Side-chain recognition between a nanobody and a Nocardia YbaB/EbfC protein

A loop methionine, set among helices, was the landmark of the modelled nanobody site on this YbaB/EbfC DNA-binding family protein from Nocardia. Every structure and effect described here was computed, not measured.

Target sequence: MSDSDIHPEVQAALDAARDLRHKIADLRERIDAIRARRPSPSGAVIPEVDAMGRLTDLYLAPGTVDRFGCAELISEITAAIRESSADAARQYELLMDSDPWSEEPQAPEAARAEQVS

Starting nanobody: EVQLVESGGGLVQPGGSLRLSCAASGFTGSRYSMSWVRQAPGKGLEWIGRIWSDGSTGYNPSLKSLVTISRDNSKNTLYLQMNSLRAEDTATYYCALGGGGRNRLNLLYLFQSGYWGQGTTVTVSS

Co-folded model of the target and the binder:
Amino acid sequence: MSDSDIHPEVQAALDAARDLRHKIADLRERIDAIRARRPSPSGAVIPEVDAMGRLTDLYLAPGTVDRFGCAELISEITAAIRESSADAARQYELLMDSDPWSEEPQAPEAARAEQVS
Amino acid sequence: EVQLVESGGGLVQPGGSLRLSCAASGFTGSRYSMSWVRQAPGKGLEWIGRIWSDGSTGYNPSLKSLVTISRDNSKNTLYLQMNSLRAEDTATYYCALGGGGRNRLNLLYLFQSGYWGQGTTVTVSS
Repeated sequence: MSDSDIHPEVQAALDAARDLRHKIADLRERIDAIRARRPSPSGAVIPEVDAMGRLTDLYLAPGTVDRFGCAELISEITAAIRESSADAARQYELLMDSDPWSEEPQAPEAARAEQVS
Repeated sequence: EVQLVESGGGLVQPGGSLRLSCAASGFTGSRYSMSWVRQAPGKGLEWIGRIWSDGSTGYNPSLKSLVTISRDNSKNTLYLQMNSLRAEDTATYYCALGGGGRNRLNLLYLFQSGYWGQGTTVTVSS
């Protein structure tokens, strides 16, 4: 008897492992693509942040540095970055609570049920 | 860069208590949920619980009476309080960013992506 043929159970396990790696890579790509861009209250400042809230770009509308005093400009930038970071974190949490392989609990309902401790 | 560093593990006697810490850096931890996960020698990963950004918590029902998760946002630090420890609680304990509960893909992603710490080892033995 020869053991050179791959057992059907071993082949199924290898196929499942490949499928899992593909799904993990896809999730990573979607997380890496998260960008949030929330404007300041005036609309003059639009930062871009990634999933972890790291600043990746900053747009200032023409004339912004001449239009605002230093304190007001700092407030505009700070507010826009805070809002953008909060938005990026929300996008990350929504994506991380999904599961393409199984029924995902509704995040608000599952979270509320788990929170009742 | 994003880092999670667990600490507070060690040798403890049965019935004892221990508080583990997870220092987060490179991101604002209070904006995210964070989880505690453990792996006993020769066993798979076991989810312990999660704290959400609003401070609410959820726990593995089998561990709920033994553990409490809390967070100190001023220190960007997550805590796991464990009480009435038993030999079966011997494990490496990890903190992780997000995930947990019913979503096993997120646990695998966290371990593949490096959004979890190196772990801290707790040994419960007399």

Numbering is sequential along each chain, and residues belong to the nanobody unless marked as the target's. Initially, V2, Y32, L97 and Y115 surrounded that methionine, target M52. CDR1 also lay along the helix bearing target A89 and E93, while CDR3 reached target L20, I24, L27 and M96. Each design was compared with the parent sequence, the best one up to that point.

1. S33→N + L108→Y was predicted to weaken binding greatly. S33 had hydrogen-bonded to target E93 through both backbone and side chain, and L108 had rested on target L20. The variant could not be placed reliably, though either larger side chain may have crowded a close fit.

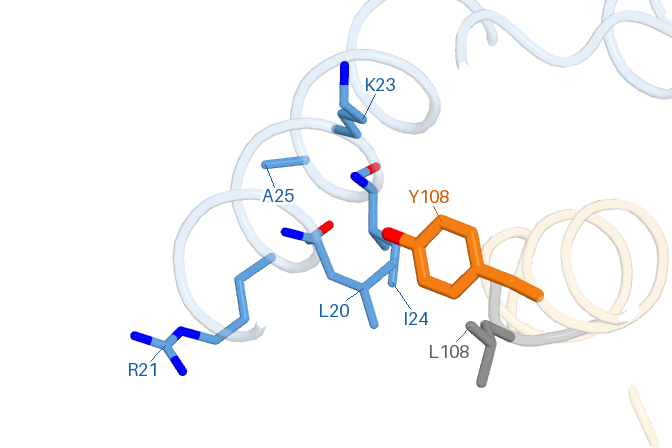
L108→Y overlaid on the parent pose near target L20 and I24, with the old side chain gray, the new one orange and target residues blue. Each close-up shows one of several predicted models, with close polar atoms joined by dashes; the text counts only contacts that most of the models share.

2. With R31→L + W52→E, computed binding went down. R31 had lain across target S85, A86 and A89, and W52 against target A111. No dependable pose emerged, but glutamate may have been unwelcome near this acidic region of the target.

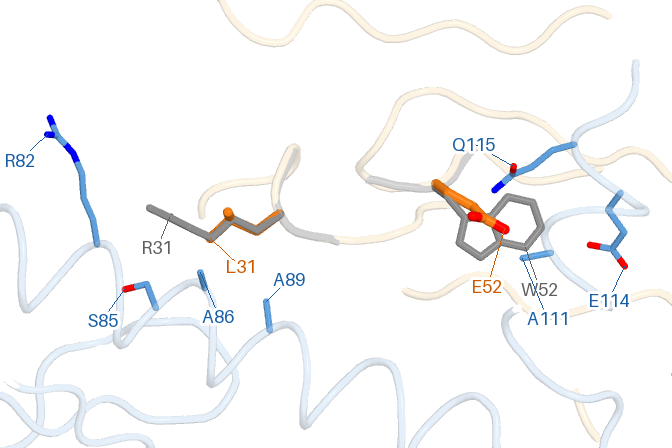
R31→L + W52→E overlaid on the parent pose beside target S85, A86, A89 and A111.

3. S33→A + W52→S + N106→G underperformed badly in silico. The substitutions removed the hydroxyl bonded to target E93, the ring against target A111 and the amide bonded to the backbone of target M96. The new pose was uncertain, and the three losses could not be separated.

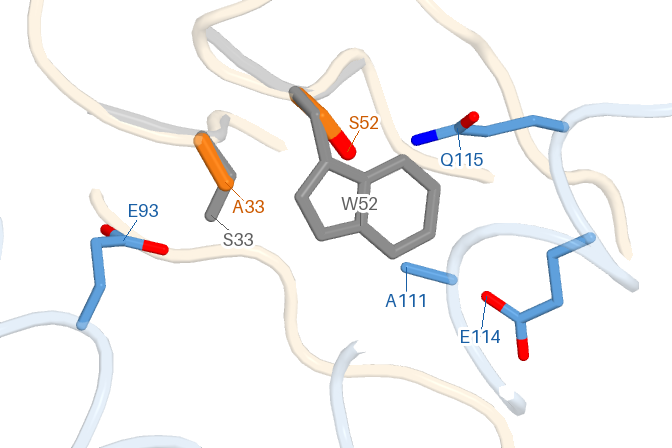
S33→A + W52→S overlaid on the parent pose near target E93 and A111.

4. W52→R + N106→K increased predicted affinity and was carried forward. In a shifted pose, R52 formed a salt bridge with target D97, while K106 stayed against target M96 and hydrogen-bonded to the backbone of target L95. W47, N60 and P61 met target W101, although R50 lost its bridge to target E93 and Q112 its bond to target R28. Positive charge plausibly suited this acidic helix end.

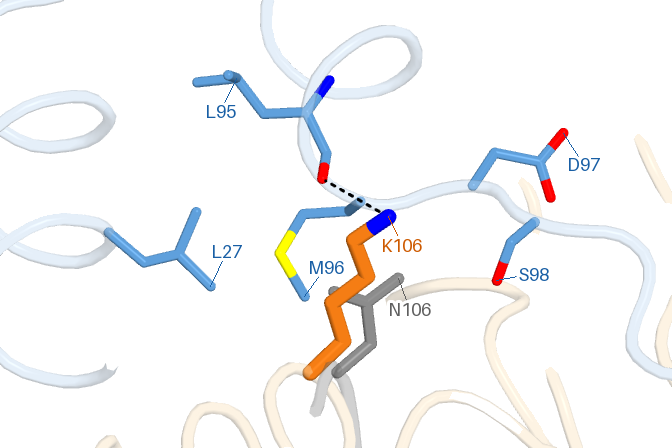
N106→K beside target L95, M96 and D97.

5. R31→D + R102→Y + L110→G was predicted to diminish binding. As the pose moved, D31 only grazed the helix, Y102 gave up the arginine's contacts with target P100 and W101, and G110 left target M96. L97 also lost its backbone bond to target Y92.

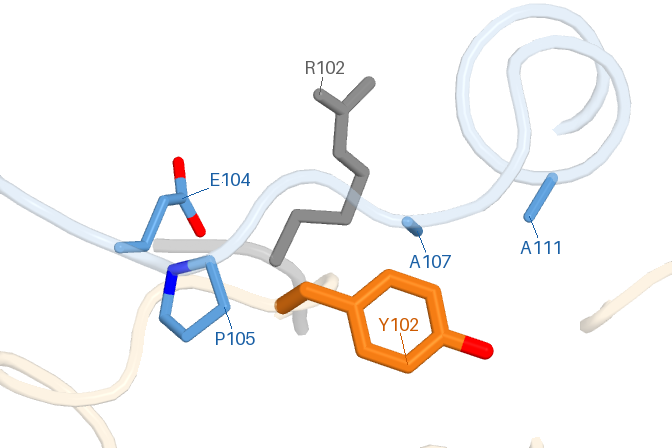
R102→Y near target E104 and P105, with the parent overlaid on the new pose.

6. Computed binding went down sharply with R31→V + L110→Y + F111→Y. V31 kept target A89 but lost target S85, and position 111 made no lasting contact either way. Y110 gained a bond to the backbone of target M96, but the nanobody shifted and the bridge from R52 to target D97 broke, perhaps a poor exchange.

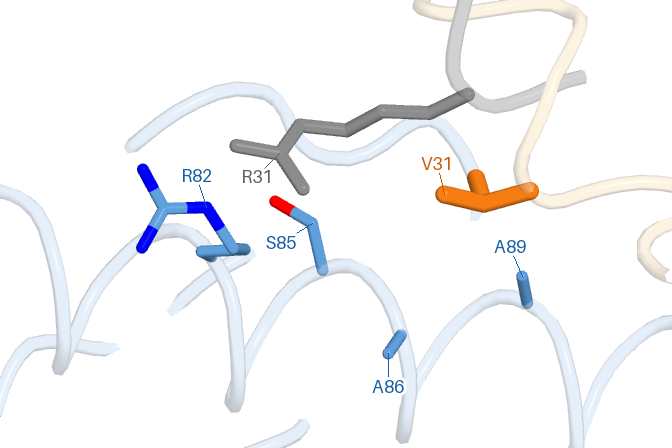
R31→V opposite target S85, A86 and A89.

7. R31→V + N103→K + Y109→V greatly decreased predicted affinity. N103 had merely brushed target S98, whereas Y109 had spanned target L27, R28, I31 and M96. Valine probably could not link those two helices as the ring had, though no reliable pose confirmed this.

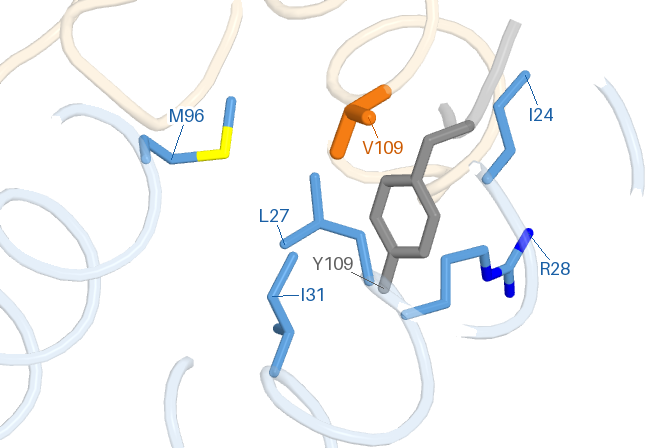
Y109→V among target L27, R28, I31 and M96.

8. R102→G + N103→E outperformed the parent sequence in silico and replaced it. Neither new residue held a steady contact, and those of R102 with target P100 and W101 disappeared. N60 and L97 also lost some packing, so the contacts did not explain the gain.

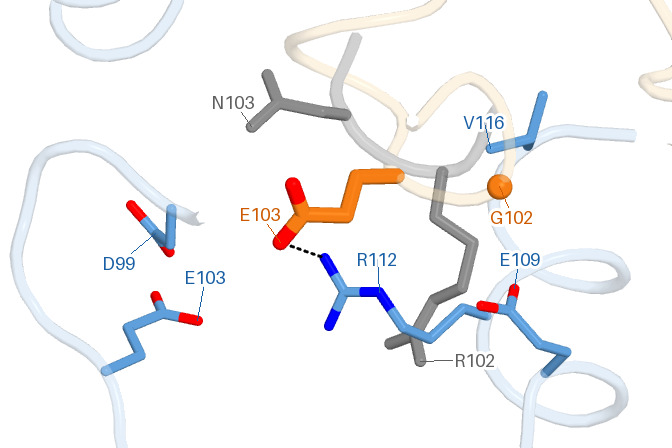
R102→G + N103→E near target D99, E103 and R112, with the parent overlaid on the new pose.

9. L97→Y + E103→D + Q112→Y was predicted to weaken binding severely. L97 had fitted against target M52 and bonded through its backbone to target Y92, but Y97 only skimmed both in an altered pose. Y32 also left target M52. Since positions 103 and 112 had made little or no contact, crowding at 97 seemed the likeliest cause.

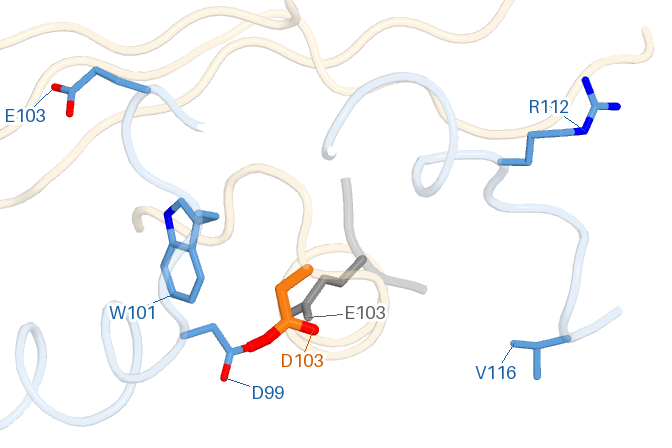
E103→D near target D99, W101 and R112.

10. Predicted affinity decreased with R31→V + E103→N + Q112→E. N103 brushed target S98, E112 settled on target I24, and S113 gained a hydrogen bond to target R28. These additions may have been outweighed by the shorter V31, which no longer reached target S85 or A86.

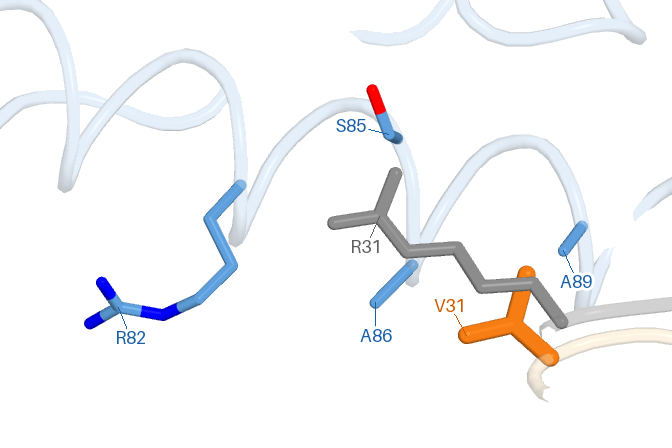
R31→V beside target R82, S85, A86 and A89.

11. G102→W + K106→S sent computed binding far down. W102 scarcely reached target Q115, and S106 kept little of the lysine's contact with target M96. The pose shifted, and new packing by L97 and L105 apparently did not compensate.

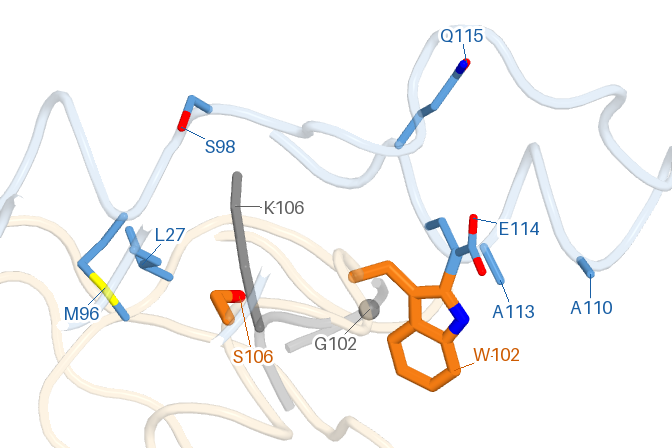
G102→W + K106→S with target M96, S98 and Q115.

12. G29→F + E103→N + S113→F was predicted to boost binding and became the parent sequence. Unlike the serine, F113 lay against target I24 and R28, and L97 regained its packing with target Y92. Positions 29 and 103 had no steady contact before or after. The new ring, suited to an aliphatic side chain and an arginine's long stem, was the most plausible contributor, though it was not tested alone.

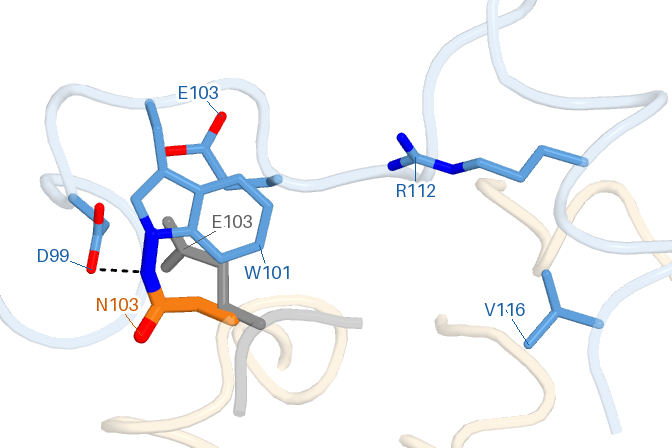
E103→N in the vicinity of target D99, W101 and R112.

13. L105→E + Y115→I left predicted affinity about the same. E105 kept target K23 but lost target L20 and I24, while I115 stayed on target M52 without the tyrosine's hydrogen bond to target R54. The lost contacts were either dispensable or offset, perhaps by glutamate lying near a lysine.

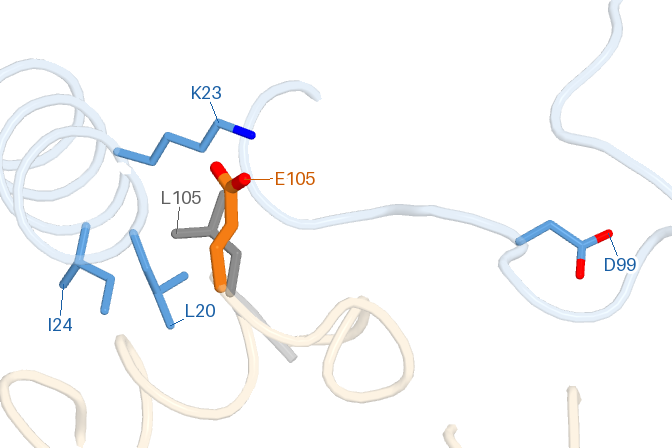
L105→E beside target L20, K23 and I24.

14. R31→N + G102→K + N103→L underperformed in silico. K102 found target W101, but L103 hardly met the target and N31 only grazed the helix that arginine had covered. The pose moved and V2 left target M52, suggesting that contact at the edge did not repay a looser centre.

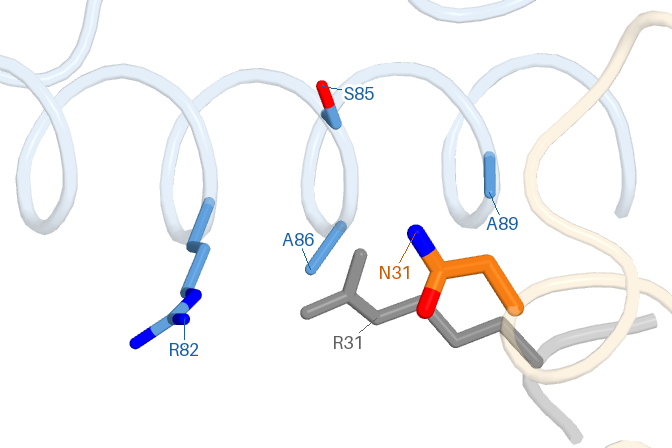
R31→N facing target S85, A86 and A89.

15. For Y32→M + R104→L + Q112→F, predicted affinity decreased steeply. M32 retained target A89 and Y92 but lost target M52 and, lacking a hydroxyl, the bond to the backbone of target A51. V2, R31 and L97 lost packing too. Positions 104 and 112 gave up only marginal contacts, which pointed to the tyrosine as the main loss.

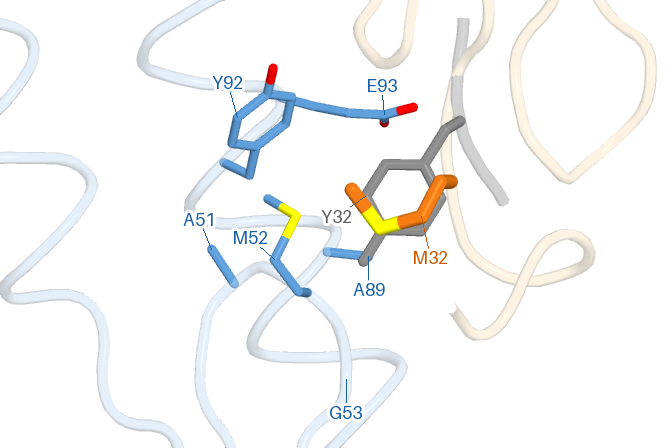
Y32→M among target A51, M52, A89 and Y92.

16. G102→L + L108→V + L110→I was predicted to diminish binding greatly. In a shifted pose, V108 lost target L20, I110 scarcely met target M96, and L102 only brushed target E114, although L105 gained target W101. Branching nearer the backbone may have spoiled the fit of two side chains that remained hydrophobic.

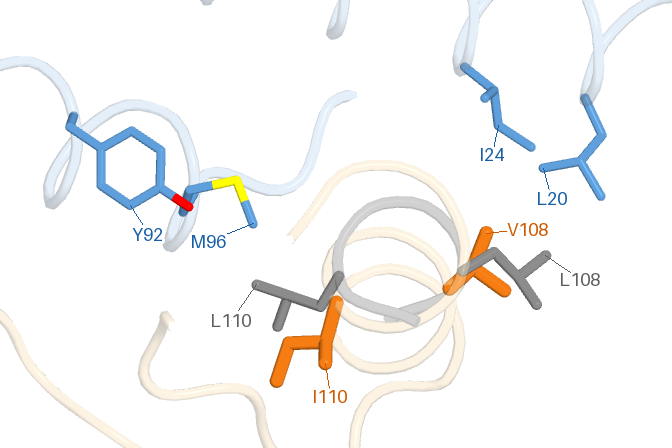
L108→V + L110→I with target L20, I24, Y92 and M96.

17. Computed binding went down markedly with R31→V + F113→E. E113 formed a salt bridge with target R28 but lost target I24, and V31 again kept only target A89. Packing by V2 and L97 also lapsed. An exposed charge pair was probably too little to replace the lost surface.

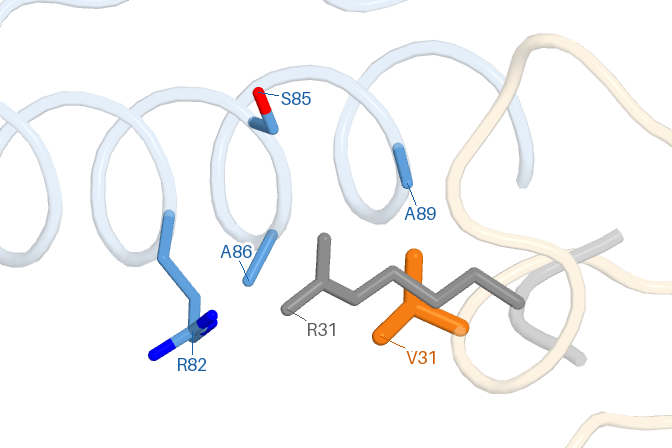
R31→V alongside target S85, A86 and A89.

Design 12 was the best overall and far outperformed the start in silico, with a confidently predicted interface. It carried G29→F + W52→R + R102→G + N106→K + S113→F, position 103 having returned to asparagine.

Final nanobody: EVQLVESGGGLVQPGGSLRLSCAASGFTFSRYSMSWVRQAPGKGLEWIGRIRSDGSTGYNPSLKSLVTISRDNSKNTLYLQMNSLRAEDTATYYCALGGGGGNRLKLLYLFQFGYWGQGTTVTVSS

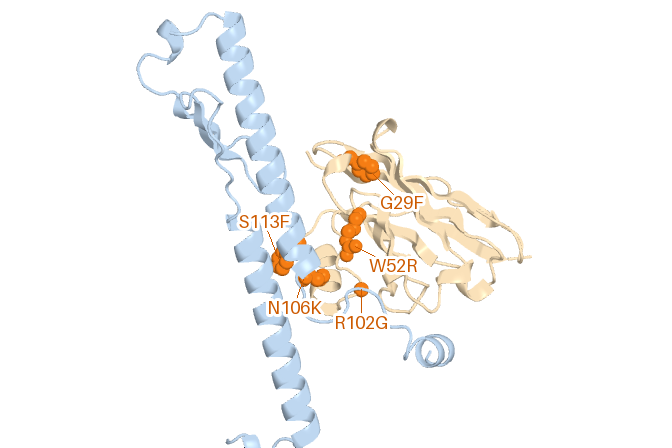
The final complex, with the target pale blue, the nanobody pale orange and side chains that differ from the start as orange spheres.

Because substitutions always came in groups, preferences at single positions remained inferences. Around target M52 and Y92, the predictions favored a hydrogen-bonding tyrosine at 32 and a compact leucine at 97. Along the adjoining helix they favored a long arginine at 31, a small hydroxyl at 33 for target E93, and basic residues at 52 and 106 near target D97 and L95. The largely hydrophobic surface of target L20, I24, L27, R28 and M96 was best matched by leucines at 108 and 110 and aromatic rings at 109 and 113. Glycine sufficed at 102, and positions 105 and 115 tolerated a joint change. The predictions disfavored shortening 31, adding bulk at 97, reshaping the leucines at 108 and 110, and giving up the rings at 32, 109 or 113, even for a salt bridge.